# Designing a minibinder against cysteine dioxygenase

The surface this binder covers on cysteine dioxygenase from Actinomycetes is made mostly of loops. They present a phenylalanine, a leucine, a valine and several prolines, along with charged side chains and backbone groups available for hydrogen bonding. The binder is a 63-residue miniprotein. All structures and binding effects described here are computed, and it would take experiments to confirm them.

Target sequence: MSPSVRVDLAEIVRDIAADVSRWRPLVRFDETERWYTRLAVADDYEVWLLGWLPGQRTGIHDHGGSAGAFAVAQGQVREDTVDQPWSEDLPGQRVTLSRTHLSTGVTRRFDGRHVHEVVNDGPVPAVTVHAYTPALDSMSRYRLESGILALTTSERAGDDW

Starting binder sequence: VILPVEDYTEEQLRQIIRFYIRRYGYAPRLSPDGLYQILDPEPELQEEAARRRAANGEPDDRF

In the starting model, the binder's first helix lies across the target's loops at V27 to E31, L53 to P54 and P123 to P125, while the binder loop leading into that helix meets target R24. Each candidate carries one swap, chosen by a script, and is compared with the parent sequence, meaning the best design up to that point.

Candidate 1. Q37I gives a predicted gain and becomes part of the parent sequence. The position is on the binder's third strand, where neither glutamine nor isoleucine keeps up a contact with the target. Isoleucine generally suits strands and may support the fold, but the contacts do not explain the result.

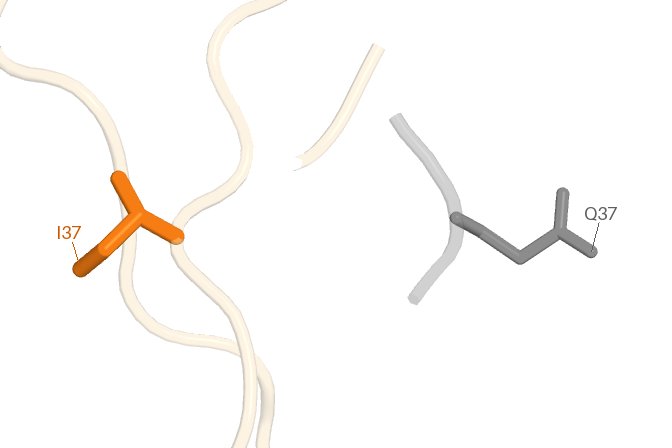
Q37I, with the old binder laid onto the new pose, the old side chain in gray and the new in orange; target residues, blue in close-ups, are too distant to appear here. Each close-up shows one of several predicted models, with close polar atoms joined by dashes; the discussion ignores those that don't recur across predictions.

Candidate 2. D40E comes out far ahead in the prediction and is carried forward with Q37I. This third-strand swap lengthens the side chain by one carbon and keeps its charge, and neither version engages the target consistently. The binder does shift, however. Relative to the parent sequence, its Y8 gains packing against target P125 and gives up a hydrogen bond to target Q74, while its V1 and L3 lose their packing against target P123 and P125, respectively. The benefit may come indirectly from this new seating.

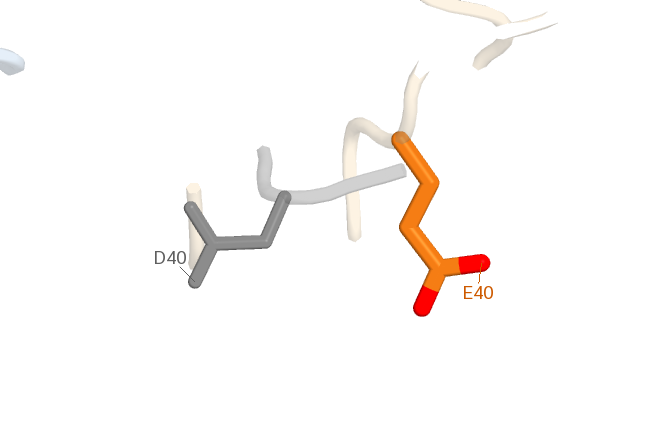
D40E, with no target residue near enough to show.

Candidate 3. F19W brings a large predicted loss and is dropped. On the first helix, binder F19 rests against target E31, L53 and P54. Tryptophan reaches the same residues, but the neighboring binder Y20 loses its packing against P54. The larger ring plausibly crowds a spot that phenylalanine already fills.

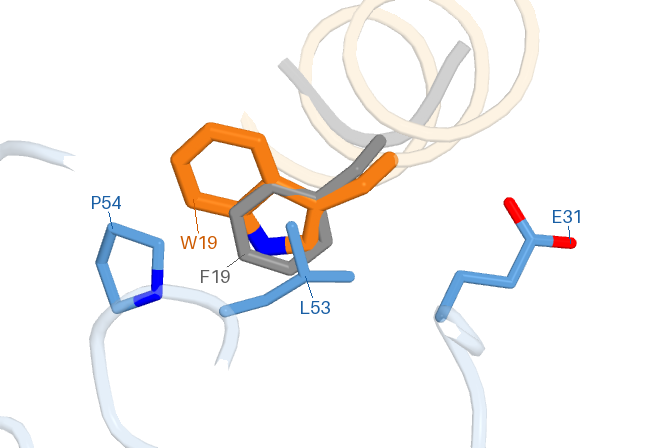
F19W beside target E31, L53 and P54.

Candidate 4. F63W leaves the prediction about where it was, so F63 stays. This last residue of the binder lies against target P54 in the starting model but has no lasting contact in the parent sequence. Tryptophan settles against target P54, G122 and P123, which shows that added contact need not improve a design.

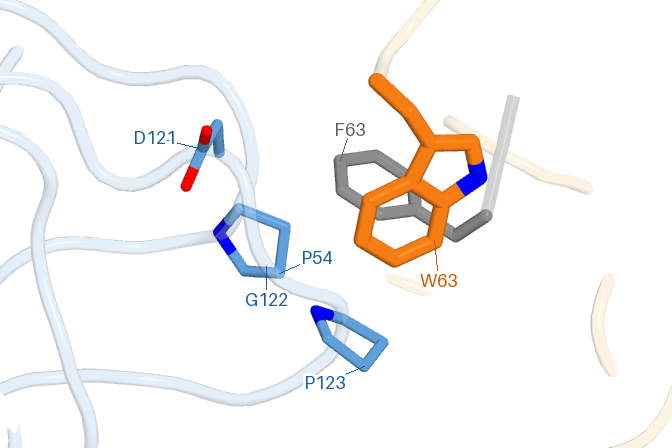
F63W near target P54, D121, G122 and P123, with the old binder laid onto the new pose.

Candidate 5. E6F is computed to be roughly neutral and is not kept. Binder E6, in the loop before the first helix, hydrogen bonds to target R24 through its backbone, whereas phenylalanine only grazes R24. That particular bond appears to be dispensable.

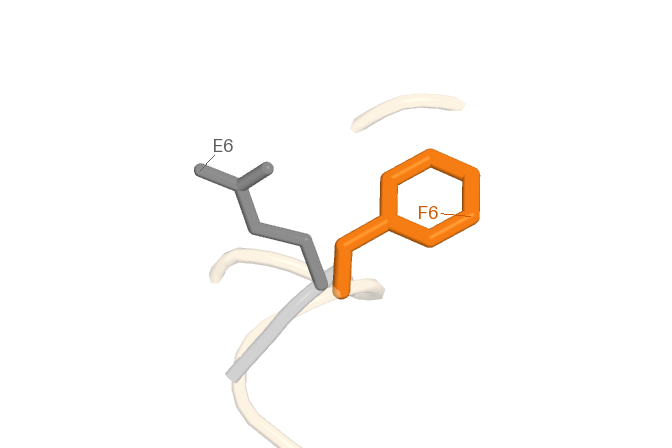
E6F, with no target residue within drawing range.

Candidate 6. With Q12Y, the design is far less likely to bind, by the model, and the swap is discarded. Binder Q12, on the first helix, hydrogen bonds to the backbone of target R24 and V27 and lies against F29. With tyrosine, the binder cannot be placed reliably, so its new contacts are unknown. A bulky ring probably cannot stand in for a slender amide that both donates and accepts hydrogen bonds.

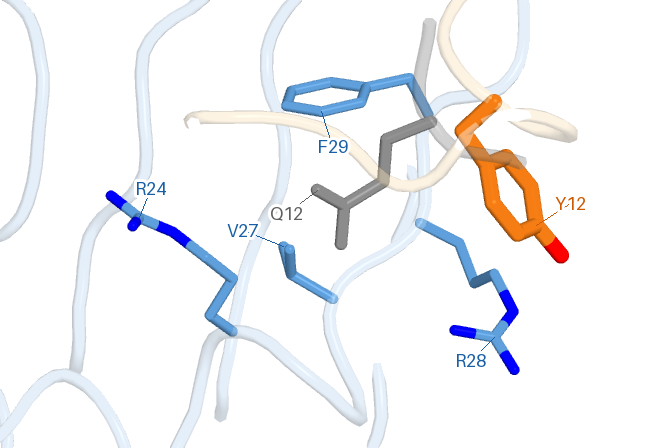
Q12Y with target R24, V27, R28 and F29.

Candidate 7. F63L comes out level in the prediction, and the parent sequence stands. Leucine brushes target P54 and P123, where phenylalanine has no settled contact. As with tryptophan, changing the size of this terminal side chain seems to matter little.

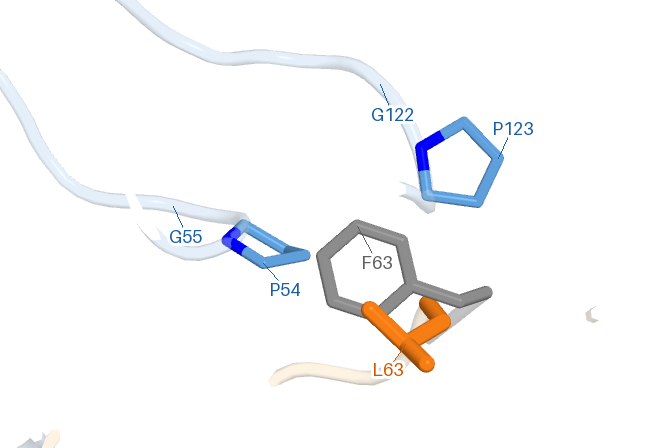
F63L near target P54, G55, G122 and P123.

Candidate 8. R18I is computed to be unfavorable, so R18 remains. From the first helix, this arginine forms a salt bridge with target E31. Isoleucine is short and uncharged and makes only glancing contact with E31, so the missing charge pair is the likely cost.

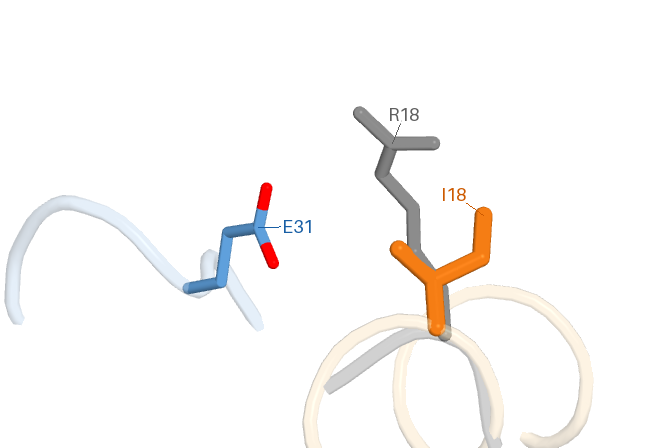
R18I opposite target E31.

Candidate 9. Y20Q comes out behind in the prediction and is set aside. Binder Y20, also on the first helix, leans against target P54 and hydrogen bonds to the backbone of P123. Glutamine preserves the bond but loses the packing. Elsewhere, binder Y24 gains a hydrogen bond to the P54 backbone, and binder Y8 comes away from target F29. Polar contacts apparently do not make up for the lost aromatic packing.

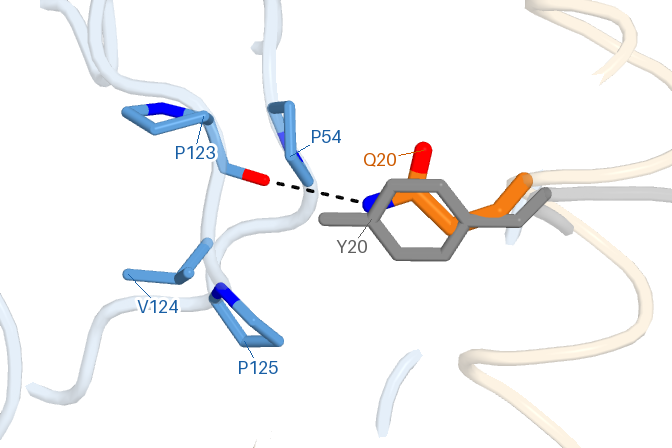
Y20Q with target P54, P123, V124 and P125.

Candidate 10. For I16Q the predicted loss is large, and the parent sequence keeps isoleucine. Binder I16 sits in the middle of the first helix, nestled against target F29 and P125. The glutamine variant yields no dependable arrangement on the target. A reasonable inference is that a polar amide is poorly suited to this nonpolar patch.

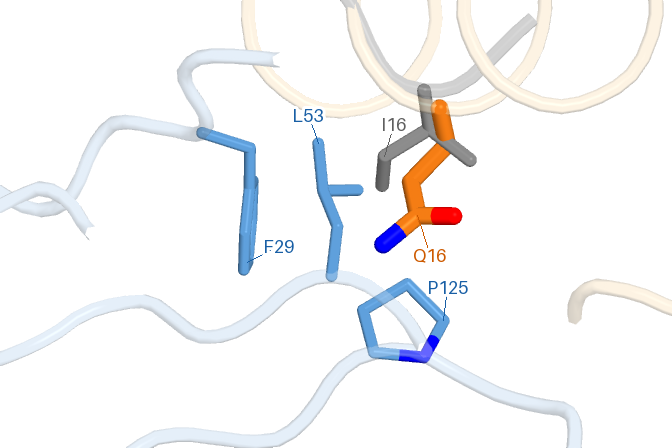
I16Q with target F29, L53 and P125, the variant laid onto the earlier design's pose.

Candidate 11. E11D makes little predicted difference and is not adopted. Binder E11, early in the first helix, lies along target R28 and forms a salt bridge with it. The shorter aspartate maintains neither interaction, which suggests that this charge pair matters less than the one between binder R18 and target E31.

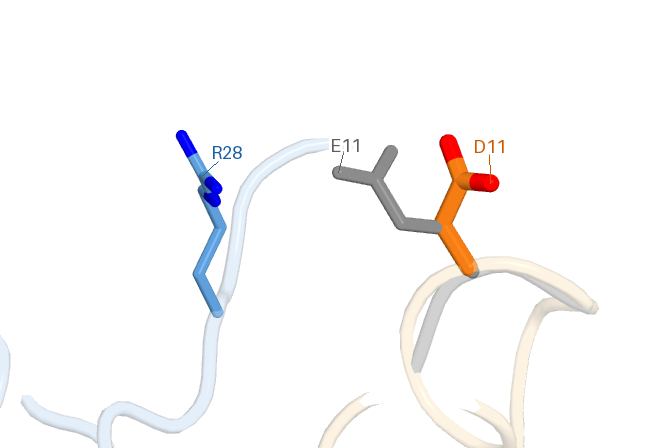
E11D opposite target R28.

Candidate 12. F19R falls far behind in the prediction and is rejected. Like phenylalanine, arginine lies against target E31, L53 and P54, and it adds contact with Q56 and hydrogen bonds to the backbone of E31 and P54. The binder also moves. Its L3 meets target P125, and its Q15 leaves target R28 to touch D30 and bond to the E31 backbone, while its D7 and Q12 lose their hydrogen bonds with target R24. Placing a charge against L53 and P54, together with the disturbance at R24, may outweigh the new bonds.

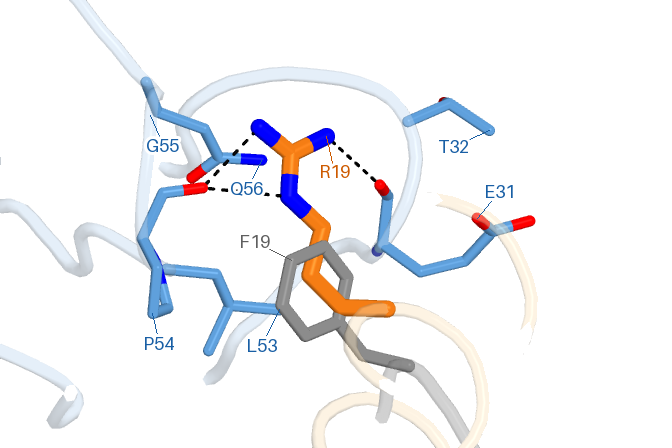
F19R among target E31, T32, L53, P54, G55 and Q56.

Candidate 13. With E6R, the design is about as likely to bind as before, by the model, and E6 is retained. Arginine makes the same backbone hydrogen bond to target R24 as glutamate does. A main-chain contact can survive a reversal of side-chain charge, which may explain the tolerance.

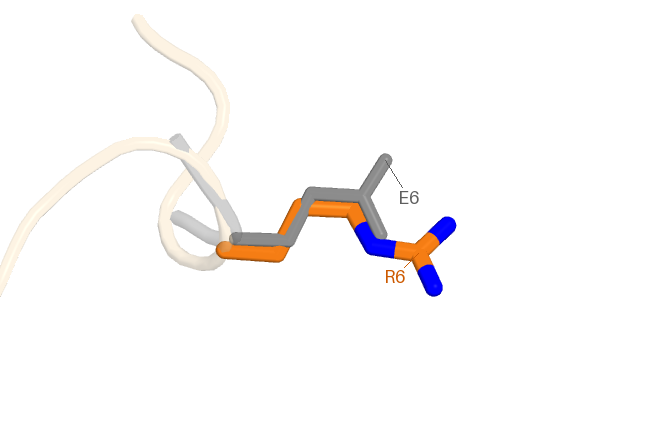
E6R, with no target residue close enough to appear.

Candidate 14. E48R produces neither a clear predicted gain nor a loss, and it is not carried forward. The position is on the binder's second helix, where neither residue has a persistent target contact, so its charge probably has little bearing on the interface.

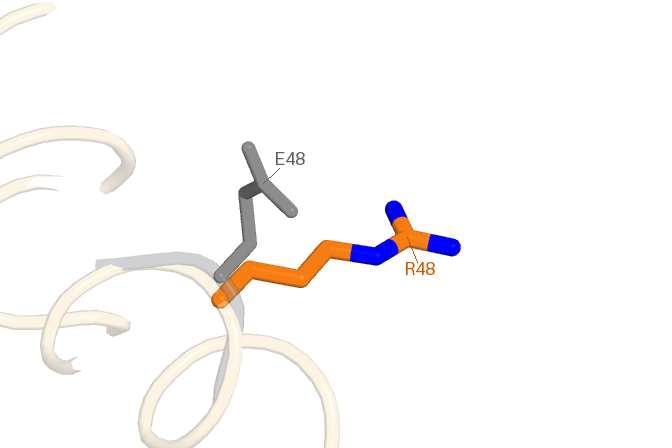
E48R, with the target too distant to be drawn.

Candidate 15. F63Y is a draw in the prediction, leaving the parent sequence unchanged. Tyrosine adds a hydroxyl to the terminal ring but, like phenylalanine, finds no stable partner on the target.

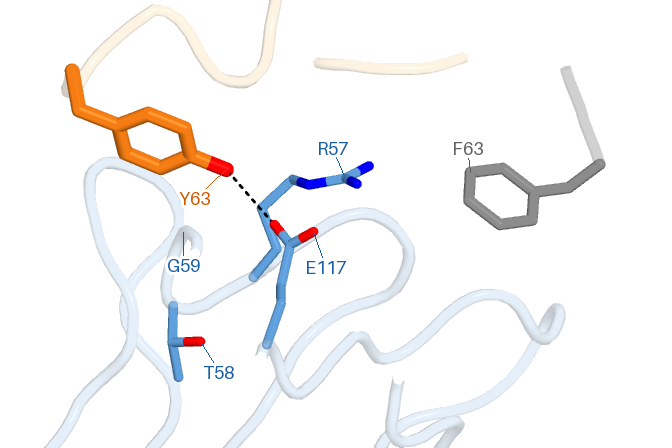
F63Y with target R57, T58, G59 and E117, the old binder laid onto the new pose.

Candidate 16. The computed effect of D7E is negligible, so D7 stays. Both residues hydrogen bond to target R24 through the backbone of the binder's loop, an interaction that seems indifferent to the extra side-chain carbon.

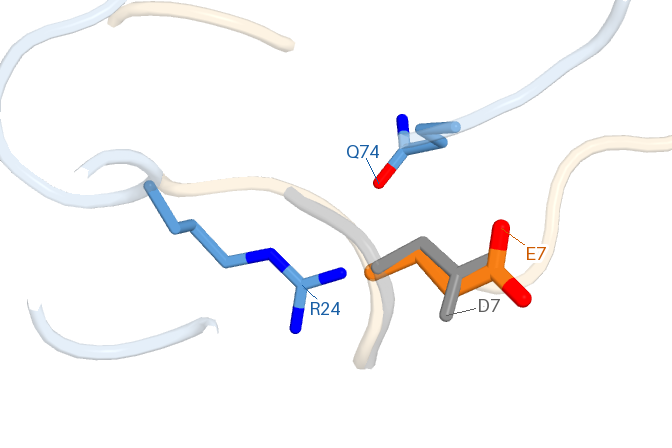
D7E near target R24 and Q74.

Candidate 17. V1L comes out about even in the prediction and is passed over. At the start of the binder's first strand, valine only skims target P123 and V124. The longer leucine makes fuller contact with P123, but packing at this edge appears to add little.

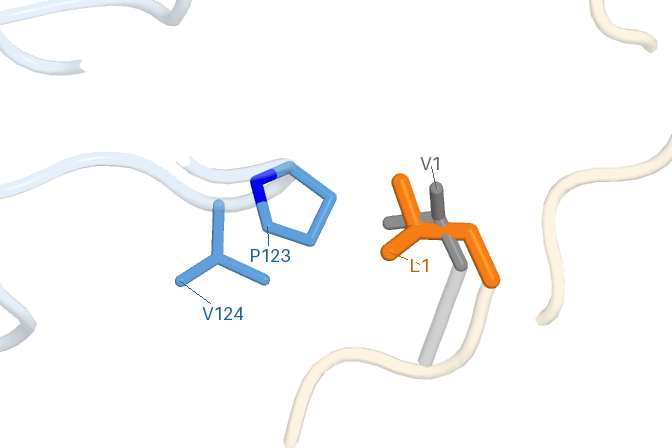
V1L beside target P123 and V124.

Candidate 18. I16E is computed to be strongly unfavorable and is discarded. Isoleucine fits against target F29 and P125, whereas with glutamate the model finds no trustworthy placement for the binder. Burying a charge against those nonpolar rings is probably costly, in line with the result for glutamine.

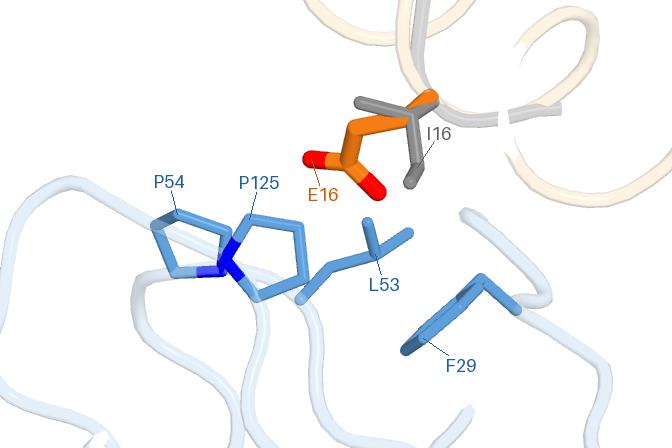
I16E with target F29, L53, P54 and P125, the variant laid onto the earlier design's pose.

The best design overall is candidate 2, which carries Q37I and D40E. It comes out far ahead of the starting binder in the prediction, and its interface is modelled with confidence.

Final binder sequence: VILPVEDYTEEQLRQIIRFYIRRYGYAPRLSPDGLYIILEPEPELQEEAARRRAANGEPDDRF

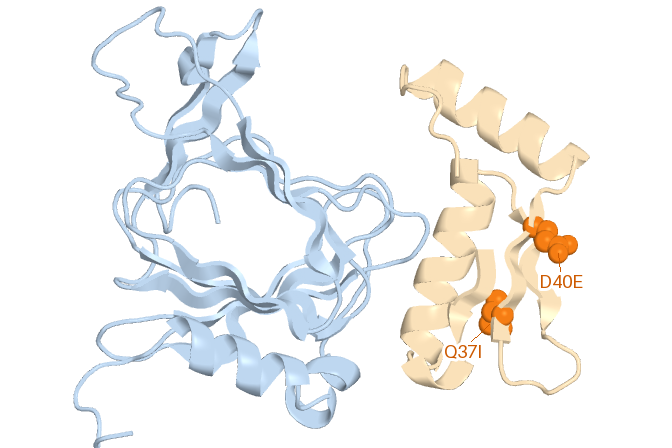
The whole final complex, with the target in pale blue, the binder in pale orange and the side chains changed by Q37I and D40E as orange spheres.

Against this target, the predictions favor a helix that combines fitted nonpolar packing with hydrogen bonds to the target's backbone. Binder position 16 calls for a hydrophobic side chain such as isoleucine against target F29 and P125. Position 19 does best with phenylalanine against target E31, L53 and P54, and position 12 with glutamine reaching the backbone of target R24 and V27. Tyrosine is preferred at 20, where it both packs and hydrogen bonds, and arginine at 18, opposite target E31. Binder L3, Y8, Q15 and R22 also contact the target in the final model, but no swap tests their importance.

The swaps to avoid, by the model, are a polar or charged residue at 16, a larger ring or a positive charge at 19, a bulky aromatic at 12, and removal of the ring at 20 or the charge at 18. Binder positions 1, 6, 7, 11, 48 and 63 tolerate the swaps tried without benefiting. Outside the contact surface, the predictions favor isoleucine at 37 and glutamate at 40 on the third strand, possibly because they affect how the binder presents its helix to the target.